Researcher: The target is a bacterial putative restriction endonuclease domain-containing protein.

Target sequence: MGIVLEKTGRKMTLEEFLSLPPGPPHIEFEDGEVIEMPPARPGHQKVILRLGSVIDAHARGQRLGEVWPEVGVQVSPARIYVPDLVFLSRERLNLLHPEDGIVYGAPDLVVGILSPYGIRRDRLTKLTAYHRAGVAWYWIVDPEDLTVEEYHHSPEGYVRVAGADAGETFRPGLFPGLEIDLQKLIEEG

Starting minibinder: GFKAEFDLTDDGVLVMRFRDGKGKEIIFLVDIDEFKAKLSKIIKQARELFPDDPDFREFLKEFLRSL

Modelled complex:
Amino acid sequence: MGIVLEKTGRKMTLEEFLSLPPGPPHIEFEDGEVIEMPPARPGHQKVILRLGSVIDAHARGQRLGEVWPEVGVQVSPARIYVPDLVFLSRERLNLLHPEDGIVYGAPDLVVGILSPYGIRRDRLTKLTAYHRAGVAWYWIVDPEDLTVEEYHHSPEGYVRVAGADAGETFRPGLFPGLEIDLQKLIEEG
Amino acid sequence: GFKAEFDLTDDGVLVMRFRDGKGKEIIFLVDIDEFKAKLSKIIKQARELFPDDPDFREFLKEFLRSL
Repeated sequence: MGIVLEKTGRKMTLEEFLSLPPGPPHIEFEDGEVIEMPPARPGHQKVILRLGSVIDAHARGQRLGEVWPEVGVQVSPARIYVPDLVFLSRERLNLLHPEDGIVYGAPDLVVGILSPYGIRRDRLTKLTAYHRAGVAWYWIVDPEDLTVEEYHHSPEGYVRVAGADAGETFRPGLFPGLEIDLQKLIEEG
Repeated sequence: GFKAEFDLTDDGVLVMRFRDGKGKEIIFLVDIDEFKAKLSKIIKQARELFPDDPDFREFLKEFLRSL
């Protein structure tokens, strides 16, 4: 059970959606509907910044690819979501179109940071959409509990391959050798 | 212990989360119209992840009886 995000009632084509001015508010497109995202709280924003910085440093240091906060991802012909972080391997970098800030295809990693207004959507609707799109790695971060779960794509769904509770070290399968203590990262920097 | 959670998306995907609370977890994402056809594969994969888990075995018995 979760908090349902408010749909605006605005119907439009994908082309019309892509012509809208950039936020705020941040918006997503789902089957002709525009969905407004609630403002991110400071704790959510801090997780984006600090986690993204750690991924960025690791990926650049090993020449793996690049990470962005809040770029759009076209997960199907009729759906564009805006995950909190997206990682693209070097071979997939051309999927991001700079002119509209949208990844046209499946990124290697999507990170969703839970909010009270989107828990059901993050754990059900977006999960299925990312799976259908072929997103290989999906991380769910709870900013209240400071937990992280890493899921890897399989034909019938997602298998949890790594995770960490608060105070534990997260060792993602996607980035061998990377170690993240989310609690220390958020509290100490 | 082993827990199974079920949900259904608005567009008809059955979401089945199986976890043991010790780090093992699999989420099955199955179109509800294809569930029966995929059931044996789902059970096989779940058994591979939770071998010899008595709570999973009990769940599986009750689950199969409900079908």

Modeller: All structures and binding effects here are computed, reflecting a prediction of the interface rather than a measurement.

Researcher: Binder Ile26, in strand 3, rests against target Val159. Would I26V strengthen the grip?

Modeller: No, the predicted grip weakens. Valine only grazes target Tyr158 and Val159, probably because it is shorter.

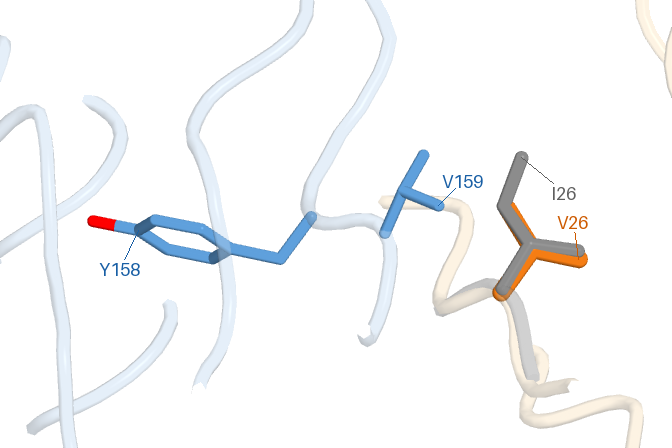
I26V near target Tyr158 and Val159, with the old side chain gray, the new orange and target residues blue. In every panel, a dashed line is a polar contact in that particular model; the discussion ignores those that don't recur across predictions.

Researcher: Binder Glu25 touches target Tyr151 and Arg160, binder Ile27 and Leu29 share target Leu127, and binder Lys41 salt-bridges target Glu156. Would E25Y, I27V, L29F and K41R mature affinity?

Modeller: No, predicted affinity falls sharply, and no reliable binding arrangement emerges. The two new rings may crowd strand 3.

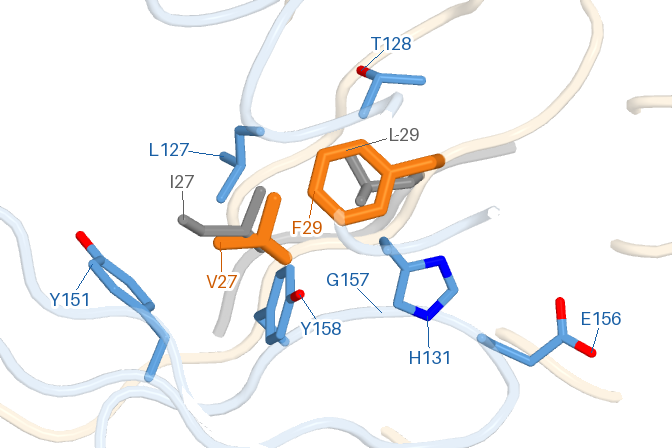
L29F and I27V near target Leu127, His131 and Tyr151.

Researcher: Binder Phe28, in strand 3, grazes target Glu156. True or false: F28L would favor binding.

Modeller: False; it is predicted to disfavor binding strongly. Leucine grazes the same residue, so the contacts leave this unexplained.

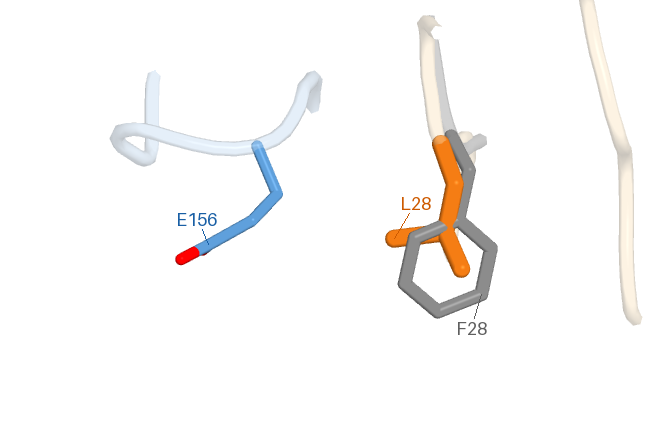
F28L beside target Glu156.

Researcher: Would I26V, L29I, K41A and Q45L tighten the grip? The first two sites touch target Val159 and His131 respectively; the others, in helix 1, make polar contacts with target Glu156.

Modeller: Yes, predicted binding strengthens, and this becomes the working design. Binder Ile29 keeps leucine's contacts, Ala41 and Leu45 lie against target Glu156, and binder Leu49 reaches target Val159. Nonpolar packing by the helix may help, though no mutation earns individual credit.

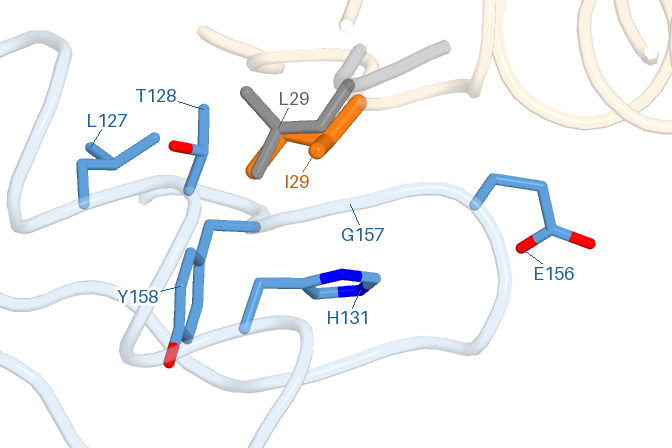
L29I among target Leu127, Thr128, His131 and Tyr158.

Researcher: Would D7E, R17S, E25Q and V26E be affinity-maturing? The current residues contact target Arg120, Arg123, Tyr151 and Val159, respectively.

Modeller: No, computed affinity erodes badly, with no dependable pose. Placing a charge against nonpolar target Val159 is one possible cause.

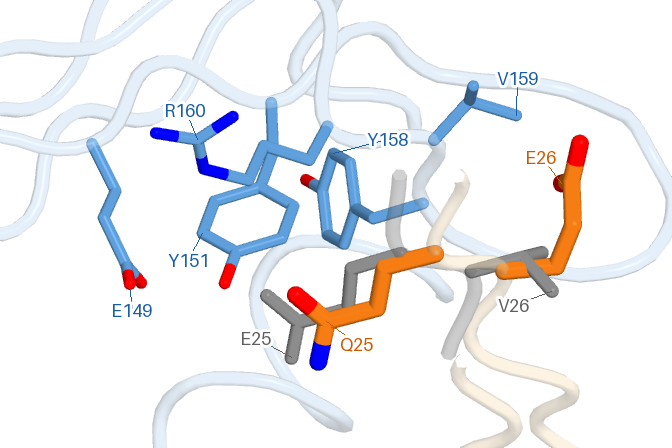
E25Q and V26E near target Tyr151, Val159 and Arg160.

Researcher: Binder Glu25, Ile27 and Ile29 form backbone hydrogen bonds with target Arg160, Tyr158 and Glu156, while binder Val26 meets target Val159. True or false: E25P, V26L, I27T and I29F would favor binding.

Modeller: False; predicted binding is far poorer and the binder's placement uncertain. Proline lacks a backbone NH and may disrupt the strand pairing.

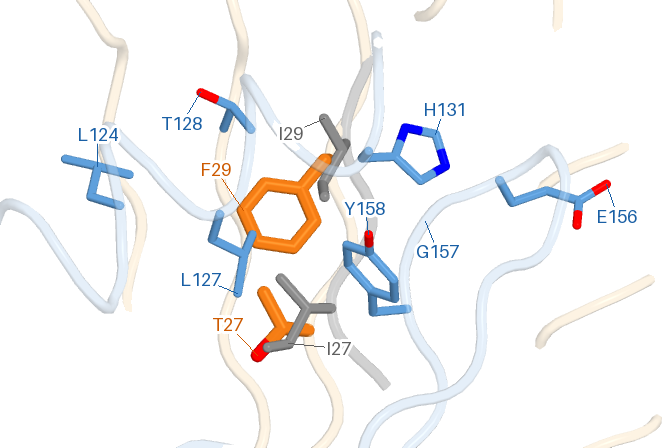
I29F and I27T overlaid on the earlier pose, near target Leu127, His131 and Tyr158.

Researcher: Binder Asp11 salt-bridges target Arg79 and Arg132; binder Val15, Gly23 and Leu49 touch target Leu124, Arg160 and Val159. Would D11K, V15L, G23E and L49Y strengthen the hold?

Modeller: No, the modelled hold weakens. Binder Leu15 shifts to target Leu127 and Thr128. Binder Lys11 loses both bridges and sits near target Arg79, which probably repels it.

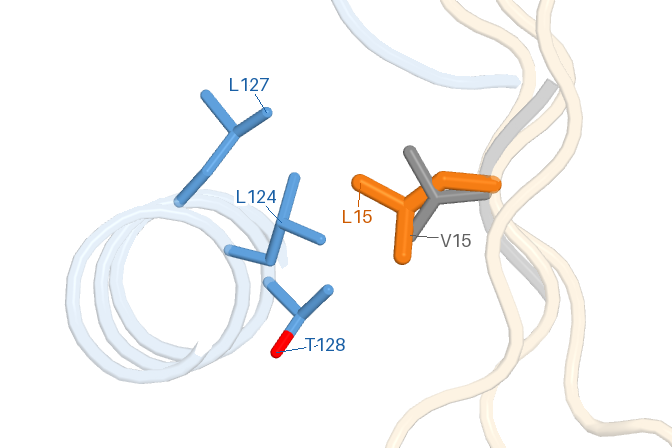
V15L near target Leu124, Leu127 and Thr128.

Researcher: Binder Ile42, in helix 1, just brushes target Glu156. Would I42Q mature affinity?

Modeller: No, predicted affinity drops steeply. Glutamine makes no lasting target contact, and binder Gly23, Ile29 and Ala41 each lose one. Isoleucine may brace the helix against the binder's own sheet.

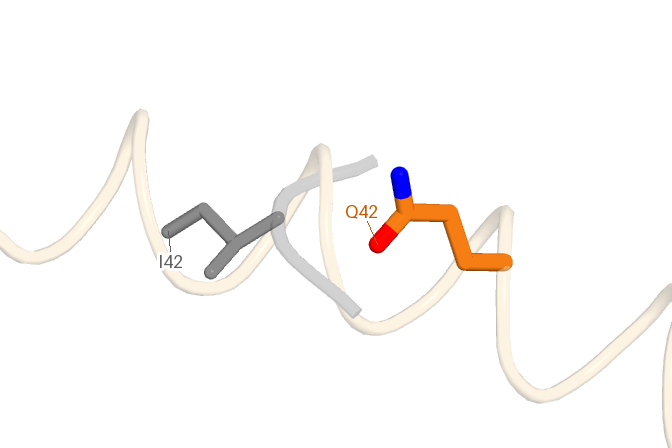
I42Q, with the old binder overlaid on the new pose.

Researcher: Binder Leu49, also in helix 1, leans on target Val159. True or false: L49V would favor binding.

Modeller: True, as predicted, and this variant becomes the working design. Valine only skims target Val159, but binder Leu45 now packs there. The smaller residue may let the helix settle better.

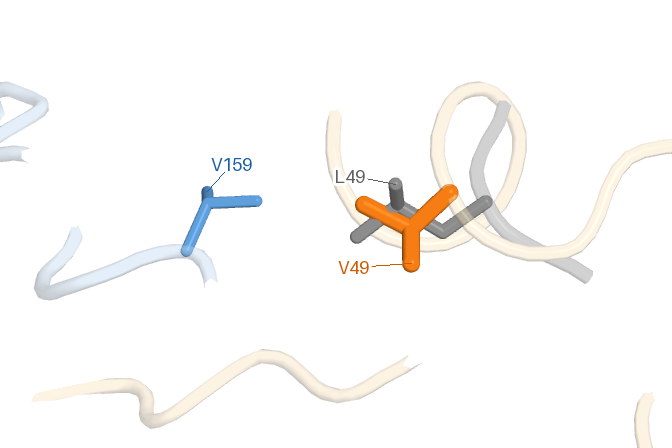
L49V beside target Val159.

Researcher: Would G12N, G21D, F28L and S66A improve the grip? Among these sites, only binder Phe28 steadily touches the target, at Glu156.

Modeller: No, the predicted grip loosens. Binder Leu28 merely brushes target Glu156 and Gly157, and binder Ile29 leaves target Tyr158. Replacing glycines might also strain the backbone.

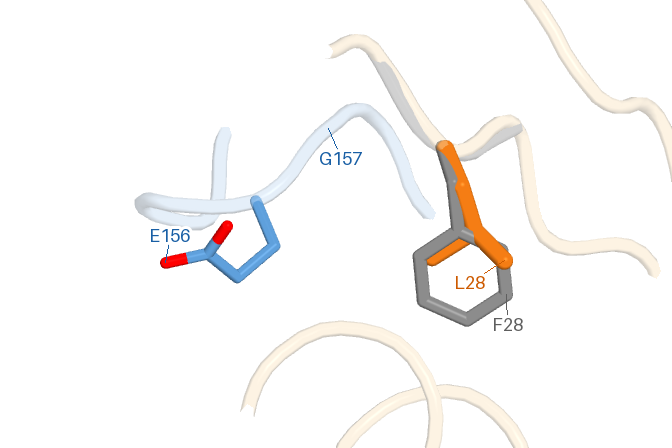
F28L near target Glu156 and Gly157.

Researcher: Binder Thr9 touches target Leu124, binder Ile27 meets target Leu127 and Tyr151, and binder Phe28 and Leu45 share target Glu156. Would T9D, I27W, F28Y and L45I mature affinity?

Modeller: No, expected affinity is much lower, without a credible pose. Tryptophan may be too large there, and aspartate poorly suited to a leucine neighbor.

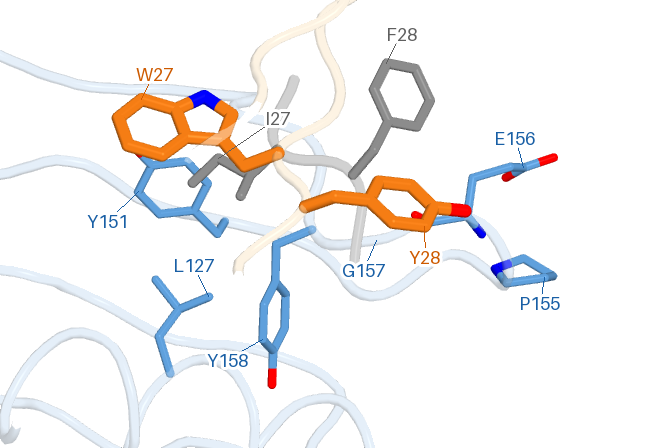
I27W and F28Y near target Leu127, Tyr151 and Glu156.

Researcher: Binder Asp7 and Asp31 pair with target Arg120 and Arg132; binder Val15 and Phe28 touch target Leu124 and Glu156. True or false: D7V, V15I, F28K and D31F would favor binding.

Modeller: False; modelled binding suffers greatly, and the complex is uncertain. Removing two acids that face arginines plausibly contributes.

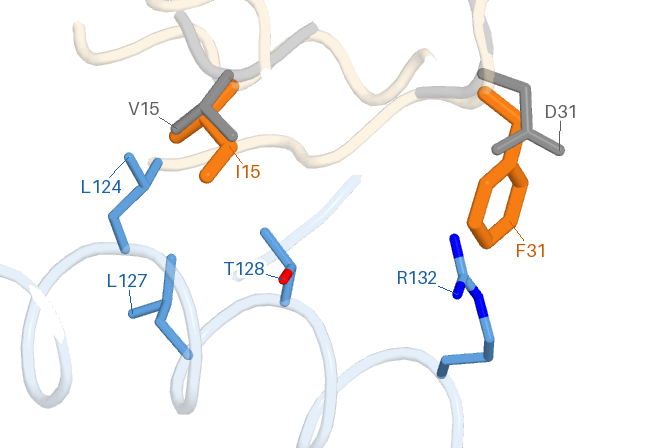
D31F and V15I overlaid on the earlier pose, near target Leu124 and Arg132.

Researcher: With binder Phe28 resting on target Glu156, would F28L alone strengthen the working design's grip?

Modeller: No, predicted binding stays roughly level, so phenylalanine remains. Leucine lightly touches target Glu156 and Gly157. The same mutation is costly in the starting design, suggesting that its effect depends on the surrounding binder residues.

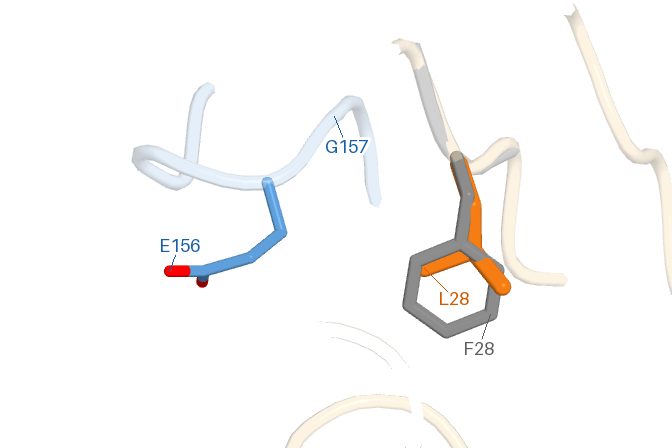
F28L beside target Glu156 and Gly157.

Researcher: Would D7P, V13L, G23Y and L45A count as affinity-maturing? The first three sites contact target Arg120, Thr128 and Arg160, and the fourth spans target Glu156 and Val159.

Modeller: No, computed affinity declines sharply. Binder Leu13 keeps its contact and Tyr23 reaches target Glu168, but binder Pro7 loses the salt bridge and Ala45 loses its packing. Those losses probably outweigh the gains.

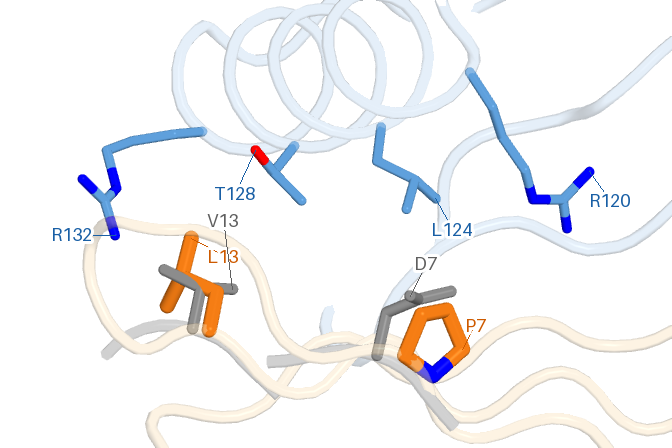
D7P and V13L near target Arg120, Leu124 and Thr128.

Researcher: Binder Glu25 hydrogen-bonds to target Tyr151, binder Ile27 meets target Leu127, and binder Ile42 and Val49 skim the target. True or false: E25L, I27V, I42Y and V49L would favor binding.

Modeller: False; they strongly disfavor predicted binding. Strand pairing survives, but that side-chain hydrogen bond goes, binder Val27 misses target Leu127, and helix 1 loses contacts. Bulkier residues may displace the helix.

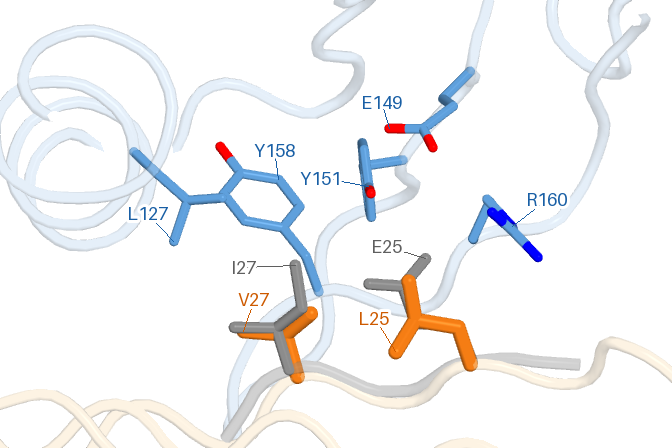
E25L and I27V near target Leu127, Tyr151 and Arg160.

Researcher: Binder Asp7 and Asp31 bridge to target arginines, binder Glu25 sits near like-charged target Glu149, and binder Leu45 covers target Glu156 and Val159. Would D7K, E25R, D31P and L45F strengthen the grip?

Modeller: No, the predicted grip is much weaker. Binder Phe45 keeps both contacts, and Arg25 pairs with target Glu149 but lies near target Arg160. Both bridges to the arginines vanish, probably costing more than the new pair provides.

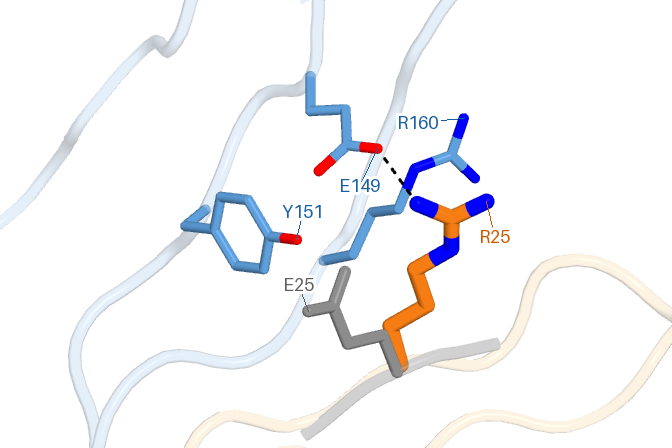
E25R among target Glu149, Tyr151 and Arg160.

Researcher: Binder Val13 touches target Thr128, binder Arg17 bonds to target Arg123's backbone, binder Gly21 has no steady partner, and binder Phe28 meets target Glu156. Would V13I, R17T, G21D and F28L mature affinity?

Modeller: No, predicted affinity erodes. Binder Ile13 keeps its contact, but Thr17 loses the hydrogen bond and binder Asp31 its salt bridge, which may explain the decline.

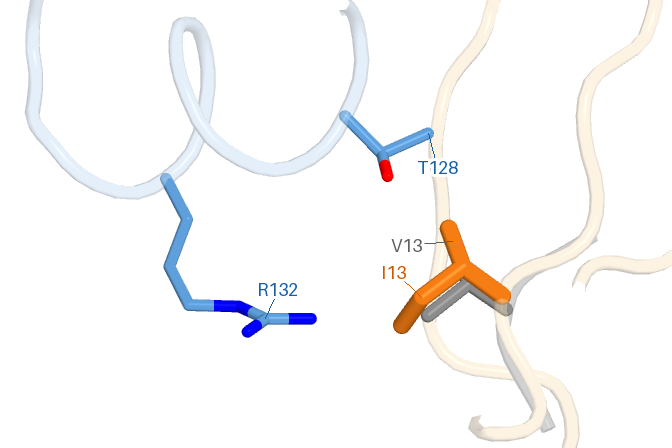
V13I near target Thr128 and Arg132.

Researcher: Which design comes out best overall?

Modeller: The one carrying I26V, L29I, K41A, Q45L and L49V. It is predicted to bind far better than the start, with a confidently modelled interface.

Final sequence: GFKAEFDLTDDGVLVMRFRDGKGKEVIFIVDIDEFKAKLSAIIKLAREVFPDDPDFREFLKEFLRSL

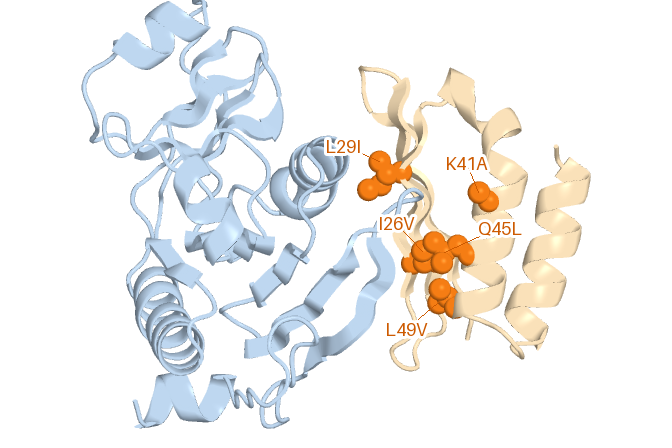
The final complex, with the target pale blue, the binder pale orange and mutated side chains as orange spheres.

Researcher: What does this target want from a binder?

Modeller: The predictions favor a strand whose positions 25, 27 and 29 pair with the backbone of target Arg160, Tyr158 and Glu156. Binder Glu25 hydrogen-bonds to target Tyr151, while isoleucines at 27 and 29 cover target Leu127. Compact binder Thr9, Val13 and Val15 meet target Leu124 and Thr128. Acids at binder 7, 11 and 31 face target Arg120 and Arg132, and binder Arg17 reaches target Arg123's backbone.

On the binder's helix, they favor Ala41 and Leu45 against target Glu156, Leu45 also on target Val159, isoleucine kept at 42, and valine over leucine at 49.

They disfavor glutamine at binder 42, along with variants that remove the acids or put proline or additional large rings into strand 3. Those latter warnings come from combined mutations, so the blame on any one remains an inference.